# Nanobody variants against the ribonuclease P protein component

The target, the ribonuclease P protein component from Chloroflexota: MGLPRPLRLTNTHDFARIRAQGRTERGRLLLVNVAPNGLQANRYGIVTSKRLGGAVVRNRVRRLLREAIRAEDAALQRGWDVVIVAHPAAAGLPLVDLHGAYRTLIEQAGLLHDEDDSRGL

The starting nanobody: EVQLVESGGGLVQPGGSLTLSCAASGSISGFFVMAWYRQAPGKKRELVAGITSGGKTFYMDSVKGRFTISRDNAKNSVYLQMNSLRAEDTAVYYCAAFLLDDIRGLVYWGQGTLVTVSS

Folding the sequences together gives this model.
Amino acid sequence: MGLPRPLRLTNTHDFARIRAQGRTERGRLLLVNVAPNGLQANRYGIVTSKRLGGAVVRNRVRRLLREAIRAEDAALQRGWDVVIVAHPAAAGLPLVDLHGAYRTLIEQAGLLHDEDDSRGL
Amino acid sequence: EVQLVESGGGLVQPGGSLTLSCAASGSISGFFVMAWYRQAPGKKRELVAGITSGGKTFYMDSVKGRFTISRDNAKNSVYLQMNSLRAEDTAVYYCAAFLLDDIRGLVYWGQGTLVTVSS
């Protein structure tokens, strides 16, 4: 267990709750819905747009977004549910683009730690 | 354009029952989720119950066993049967409809219908 996986949101109940109680940050490639969850941990969900493509395309985008989520998890405040919706424009893009888009949105949502993070990337 | 119209609210005694209805109109080819939310004075809006286009239901813990949601996809309508009502169920109830993958992140809301539970 060298690299823990962030907790997942997979059910529609949580997505519906977050839509009602949270806020949304939007970009060209992605949007994120974020809401407080009352836990000592963050939870993450991924929704792929119907127009993103077939199963292979959607699964690749999910995999890349999971990598971006893992990379940023330690930099986020605890206690947040985060749902990412991938837009059609995300199809075929490399990790660096999806990661950058995700980073921008979580920063806009105010989820990054306030303290200086010198732990290295 | 999508419009949601709620009905069925009113005044009821504790232990009583009400049925809320919500009809969606417009040219949307079925929402993935239709749900009921409620907001009591001074509180945040909270999810009460929801149902997917495939019929999968979900409820907040405090209403499980008392409330039942159902859906008529042909009419784009959702219903909330509320039994064993309590004072804490008093709120404005809002119907909502959305697609999980909507790139705009839109939720369509009704105007709300008041449910008052008082002795």

The site centres on a target helix running from T12 to Q21 and extends to strand residues R26 and L31, the S49–R51 stretch and loop residue H87. Numbering is sequential along each chain and follows no antibody scheme. All structures and binding outcomes here come from computation, not experiment.

## Design 1

Binder F32 (CDR1) and Y59 (CDR2) graze target T12 and H13, respectively. D101 (CDR3) rests against target S49 and hydrogen-bonds to the K50 backbone. What do F32Y, Y59R and D101T do together?

Result: Predicted binding is sharply reduced, with no reliable pose. Making the binder more positive may suit this basic site poorly, but no mutation can be singled out.

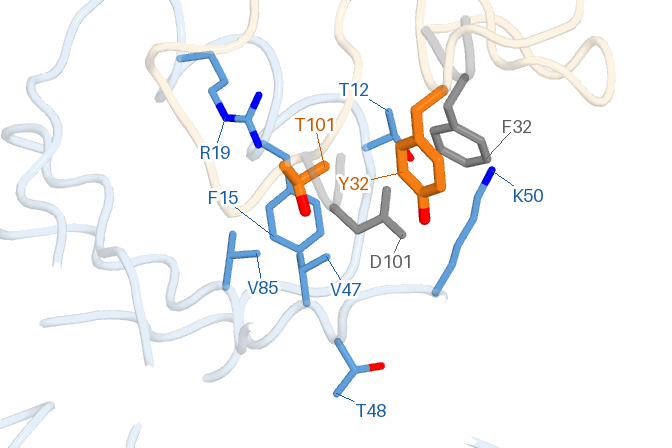
D101T and F32Y, old side chains gray and new ones orange, with target T12, F15, R19 and K50 in blue. Here and below, any dashes link polar atoms that lie close in one sampled model; the description keeps to bonds found in a majority of the models.

## Design 2

In CDR3, F98 lies against target A16 and R19. How does F98Y fare?

Result: Predicted affinity decreases steeply. The pose is uncertain, though burying a hydroxyl here may be costly.

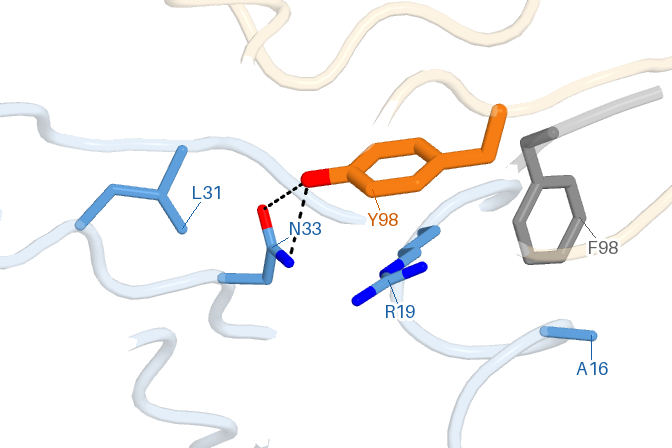
F98Y with target A16, R19, L31 and N33.

## Design 3

CDR3 residue G105 only brushes target R19, R26 and L31. What follows from G105D?

Result: The modelled interaction gets much weaker, without a dependable pose. Despite the nearby arginines, the loop may need glycine's small size or flexibility.

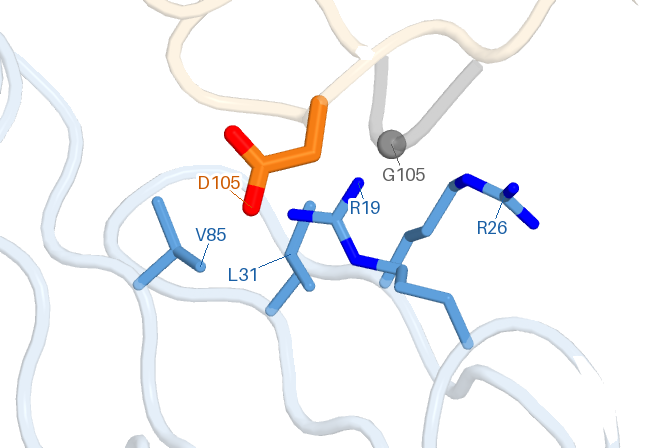
G105D with target R19, R26 and L31.

## Design 4

F58 in CDR2 covers target T12, H13 and A16, while binder G105 skims R19, R26 and L31. What if F58Y accompanies G105D?

Result: Predicted binding is reduced relative to the current lead, still the starting design. The loss is milder than with G105D alone, but no trustworthy pose shows why.

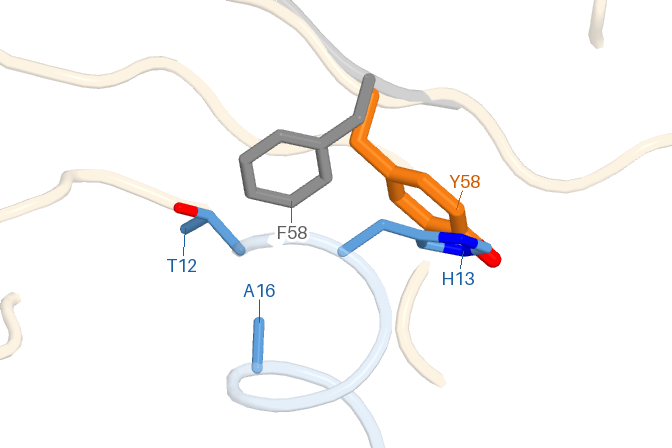
F58Y with target T12, H13 and A16.

## Design 5

In CDR3, L100 contacts target F15 and its backbone bonds to R19, while binder D101 meets target S49 and K50. What is the effect of L100Q with D101W?

Result: This is a poorer predicted binder, and its placement is unclear. Losing a nonpolar contact or trading an acid for a bulky ring could each contribute.

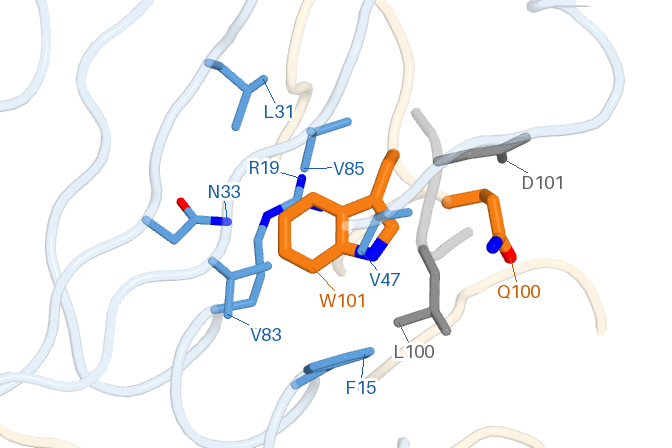
L100Q and D101W with target F15, R19, V47 and V85.

## Design 6

Along CDR3, I103 contacts and backbone-bonds to target H87, G105 grazes target R19, R26 and L31, and V107 leans on R19. How do I103P, G105E and V107T perform?

Result: Predicted binding is improved, and this becomes the current lead. In a shifted pose, P103 keeps the H87 bond and meets target R51 and P88. E105 forms a salt bridge with target R19, and T107 hydrogen-bonds to the same arginine. Framework Y37 moves its hydrogen bond from the target's A16 backbone to that of A20. Proline may steady the loop and threonine may suit the arginine, but their shares are unresolved.

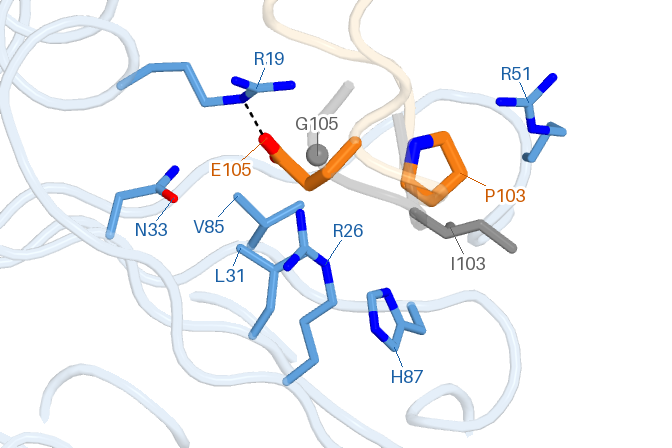
I103P and G105E with target R19, R26, R51 and H87.

## Design 7

Binder L100 now nestles among target T12, F15, A16 and R19. What does L100F do?

Result: It is expected to reduce affinity greatly. No reliable pose emerges, but the ring may be too large for this space.

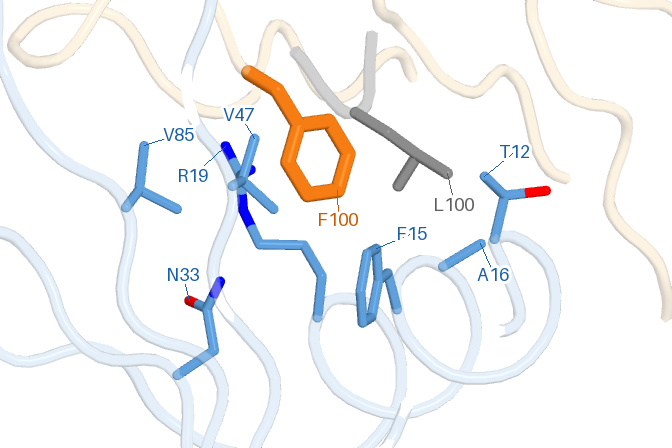
L100F with target T12, F15, A16 and R19.

## Design 8

What about L100S, which replaces the same leucine against target T12, F15, A16 and R19?

Result: Predicted affinity drops sharply, and the pose is unresolved. Taken with L100F, this suggests that both leucine's shape and its nonpolar surface matter.

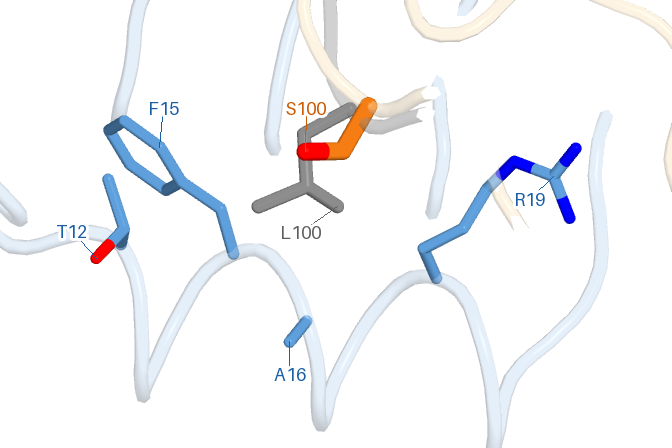
L100S with target T12, F15, A16 and R19.

## Design 9

In the current lead, F98 sits against target R19 and A20. How does F98I compare?

Result: It is a far poorer predicted binder, with no settled pose. Since tyrosine also fares badly, the position seems to prefer a flat, wholly nonpolar ring.

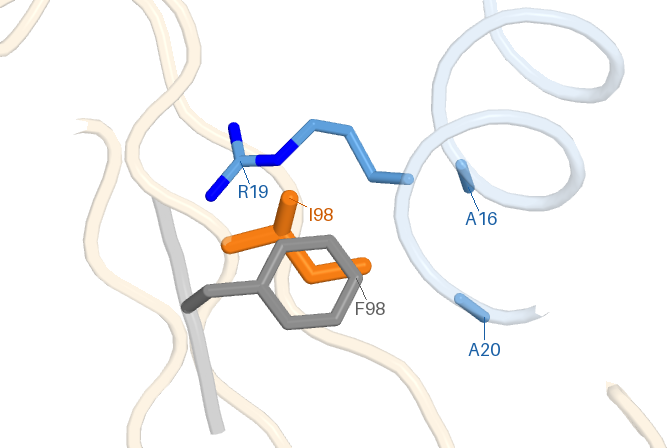
F98I with target A16, R19 and A20.

## Design 10

Binder F32 now has no lasting target contact, and the backbone of T57 (CDR2) hydrogen-bonds to target H13. What comes of F32D with T57P?

Result: Predicted affinity increases, and both mutations join the current lead. D32 still lacks a steady contact, and P57 keeps the H13 bond. Binder M60 gains contact with target Q21, while binder P103 loses its bond to H87. These contacts do not readily explain the gain.

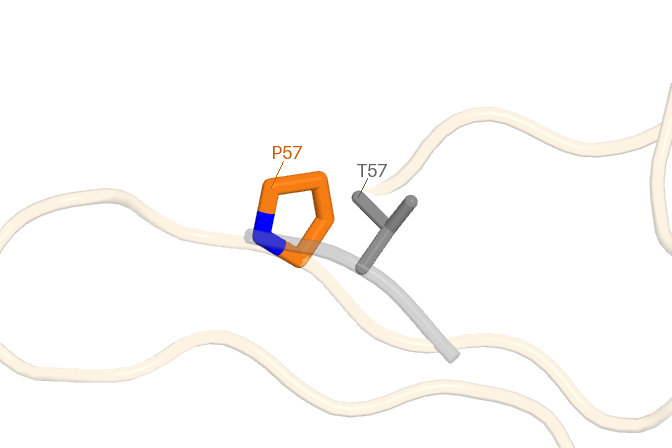
T57P, with no target residue near enough to be drawn.

## Design 11

Binder F58 now spans target H13, A16, R17 and A20. What happens with F58E?

Result: Predicted binding is greatly reduced, leaving no dependable pose. A charged side chain probably cannot replace the ring's broad contact with the helix.

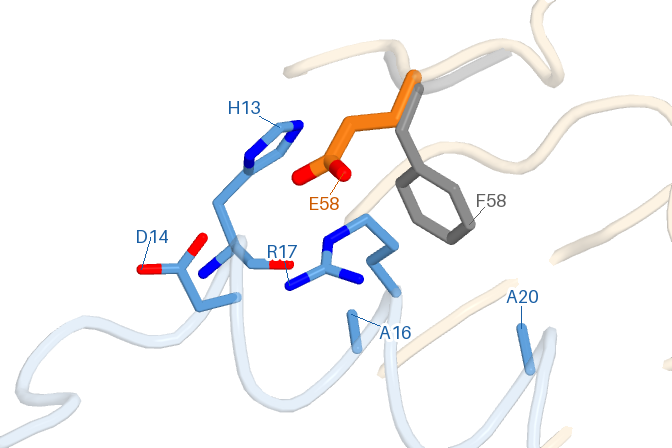
F58E with target H13, A16, R17 and A20.

## Design 12

V33 in CDR1 touches target A16, and binder F98 contacts target R19 and A20. How do V33F and F98Q fare together?

Result: The modelled interaction becomes far weaker and the pose uncertain. Crowding at position 33, loss of the ring at 98, or both may be responsible.

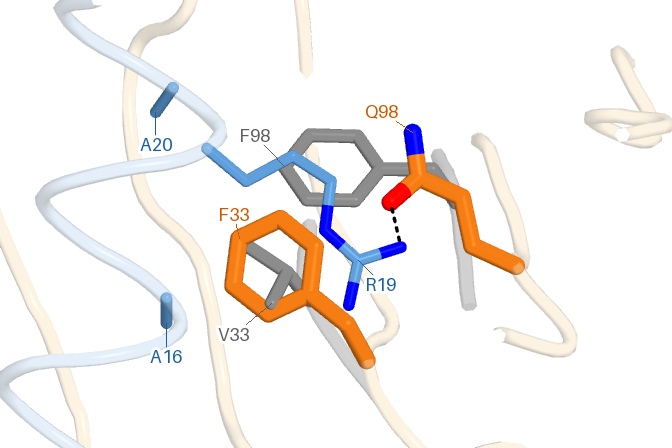
V33F and F98Q with target A16, R19 and A20.

## Design 13

V33I adds one carbon to the binder valine beside target A16. What is its effect?

Result: Predicted affinity decreases markedly. I33 contacts target T12 instead, binder P57 loses its H13 bond, and F58 loses contact with target R17 and A20. Even a little extra bulk seems to unseat CDR2.

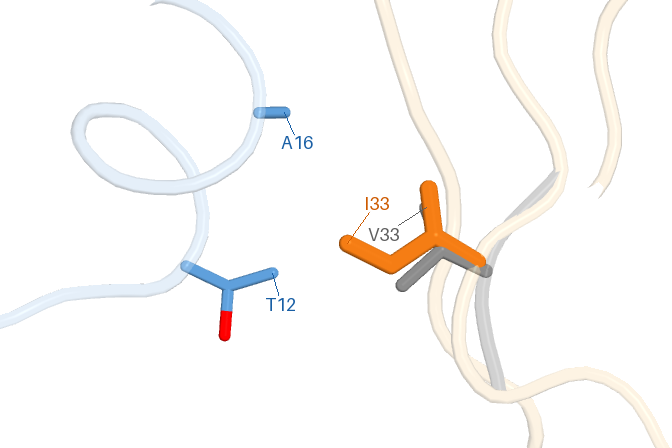
V33I with target T12 and A16.

## Design 14

Binder E105 contacts target R19, R26 and L31, with backbone hydrogen bonds to both arginines and a salt bridge to R19. What does the reversion E105G do?

Result: Predicted binding is greatly improved, making this the current lead. G105 only skims target R19, T24 and L31. The pose shifts, so that binder Y37 bonds to the target's A16 backbone again and framework K44 reaches target Q21. As with aspartate, a side chain here may hinder seating. The gain in design 6 therefore probably comes from I103P, V107T or both.

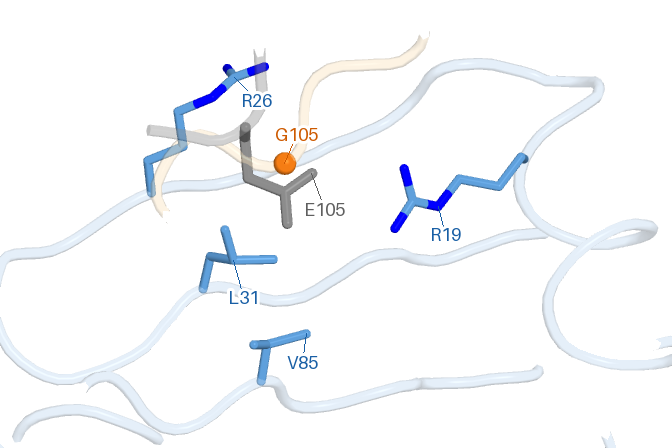
E105G with target R19, R26 and L31.

## Design 15

Binder F58 covers target T12, H13 and A16. In CDR3, the backbones of L99 and R104 bond to target R19 and R26, respectively. What do F58D, L99E and R104S yield?

Result: The combination is expected to reduce affinity severely, and it gives no reliable pose. Removing the F58 ring is a plausible cause, given F58E, though the other mutations may contribute.

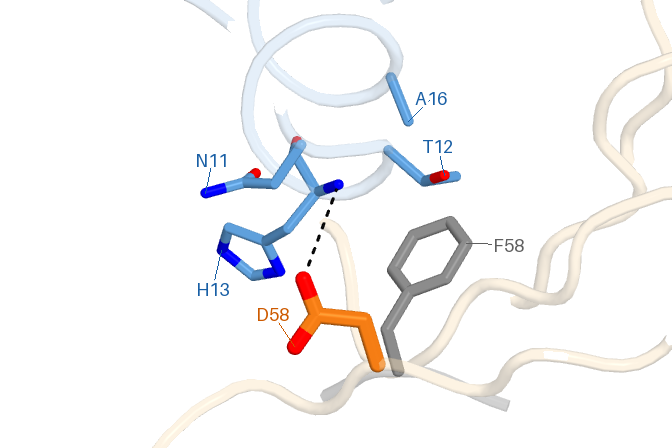
F58D with target T12, H13 and A16.

## Design 16

Binder Y59 lightly touches target H13, and P103 grazes target L31, R51 and H87. How do Y59T and P103L perform?

Result: The modelled interaction gets weaker, so the current lead stands. T59 makes no steady contact, and L103 meets target H87 and P88. The pose shifts, costing binder Y37 its A16 contacts and K44 its contact with target Q21. That shift may explain the loss, but neither mutation is isolated.

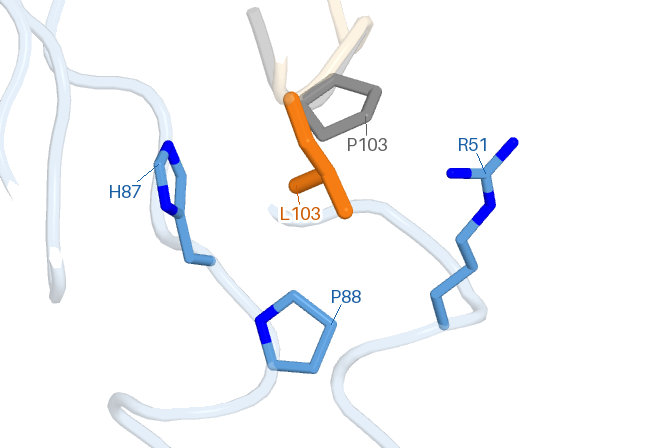
P103L with target R51, H87 and P88.

## What the predictions favor

Design 14 is the best overall and a far better predicted binder than the start. It carries F32D, T57P, I103P and V107T.

Its sequence: EVQLVESGGGLVQPGGSLTLSCAASGSISGFDVMAWYRQAPGKKRELVAGITSGGKPFYMDSVKGRFTISRDNAKNSVYLQMNSLRAEDTAVYYCAAFLLDDPRGLTYWGQGTLVTVSS

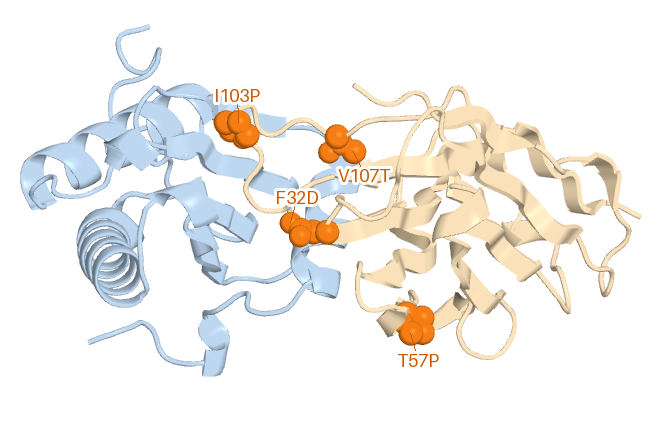
The final complex, with the target pale blue, the binder pale orange and side chains that differ from the start as orange spheres.

The predictions favor a close, largely nonpolar fit to the target helix, made by phenylalanines at binder positions 58 and 98, leucine at 100, and framework Y37 and L47. Polar contacts complete the interface. Target R19 bonds to binder T107 and the backbones of L99 and L106, target R26 bonds to the R104 backbone, and target K50 pairs with acidic D101.

Glycine is preferred at binder position 105 and valine at 33. The prolines at 57 and 103, like D32 and T107, have support only in combination. The predictions disfavor extra bulk at 33, acids at 58 or 105, and every tested replacement of F98 or L100. Even on this basic surface, an added salt bridge appears to matter less than how the binder sits on the helix.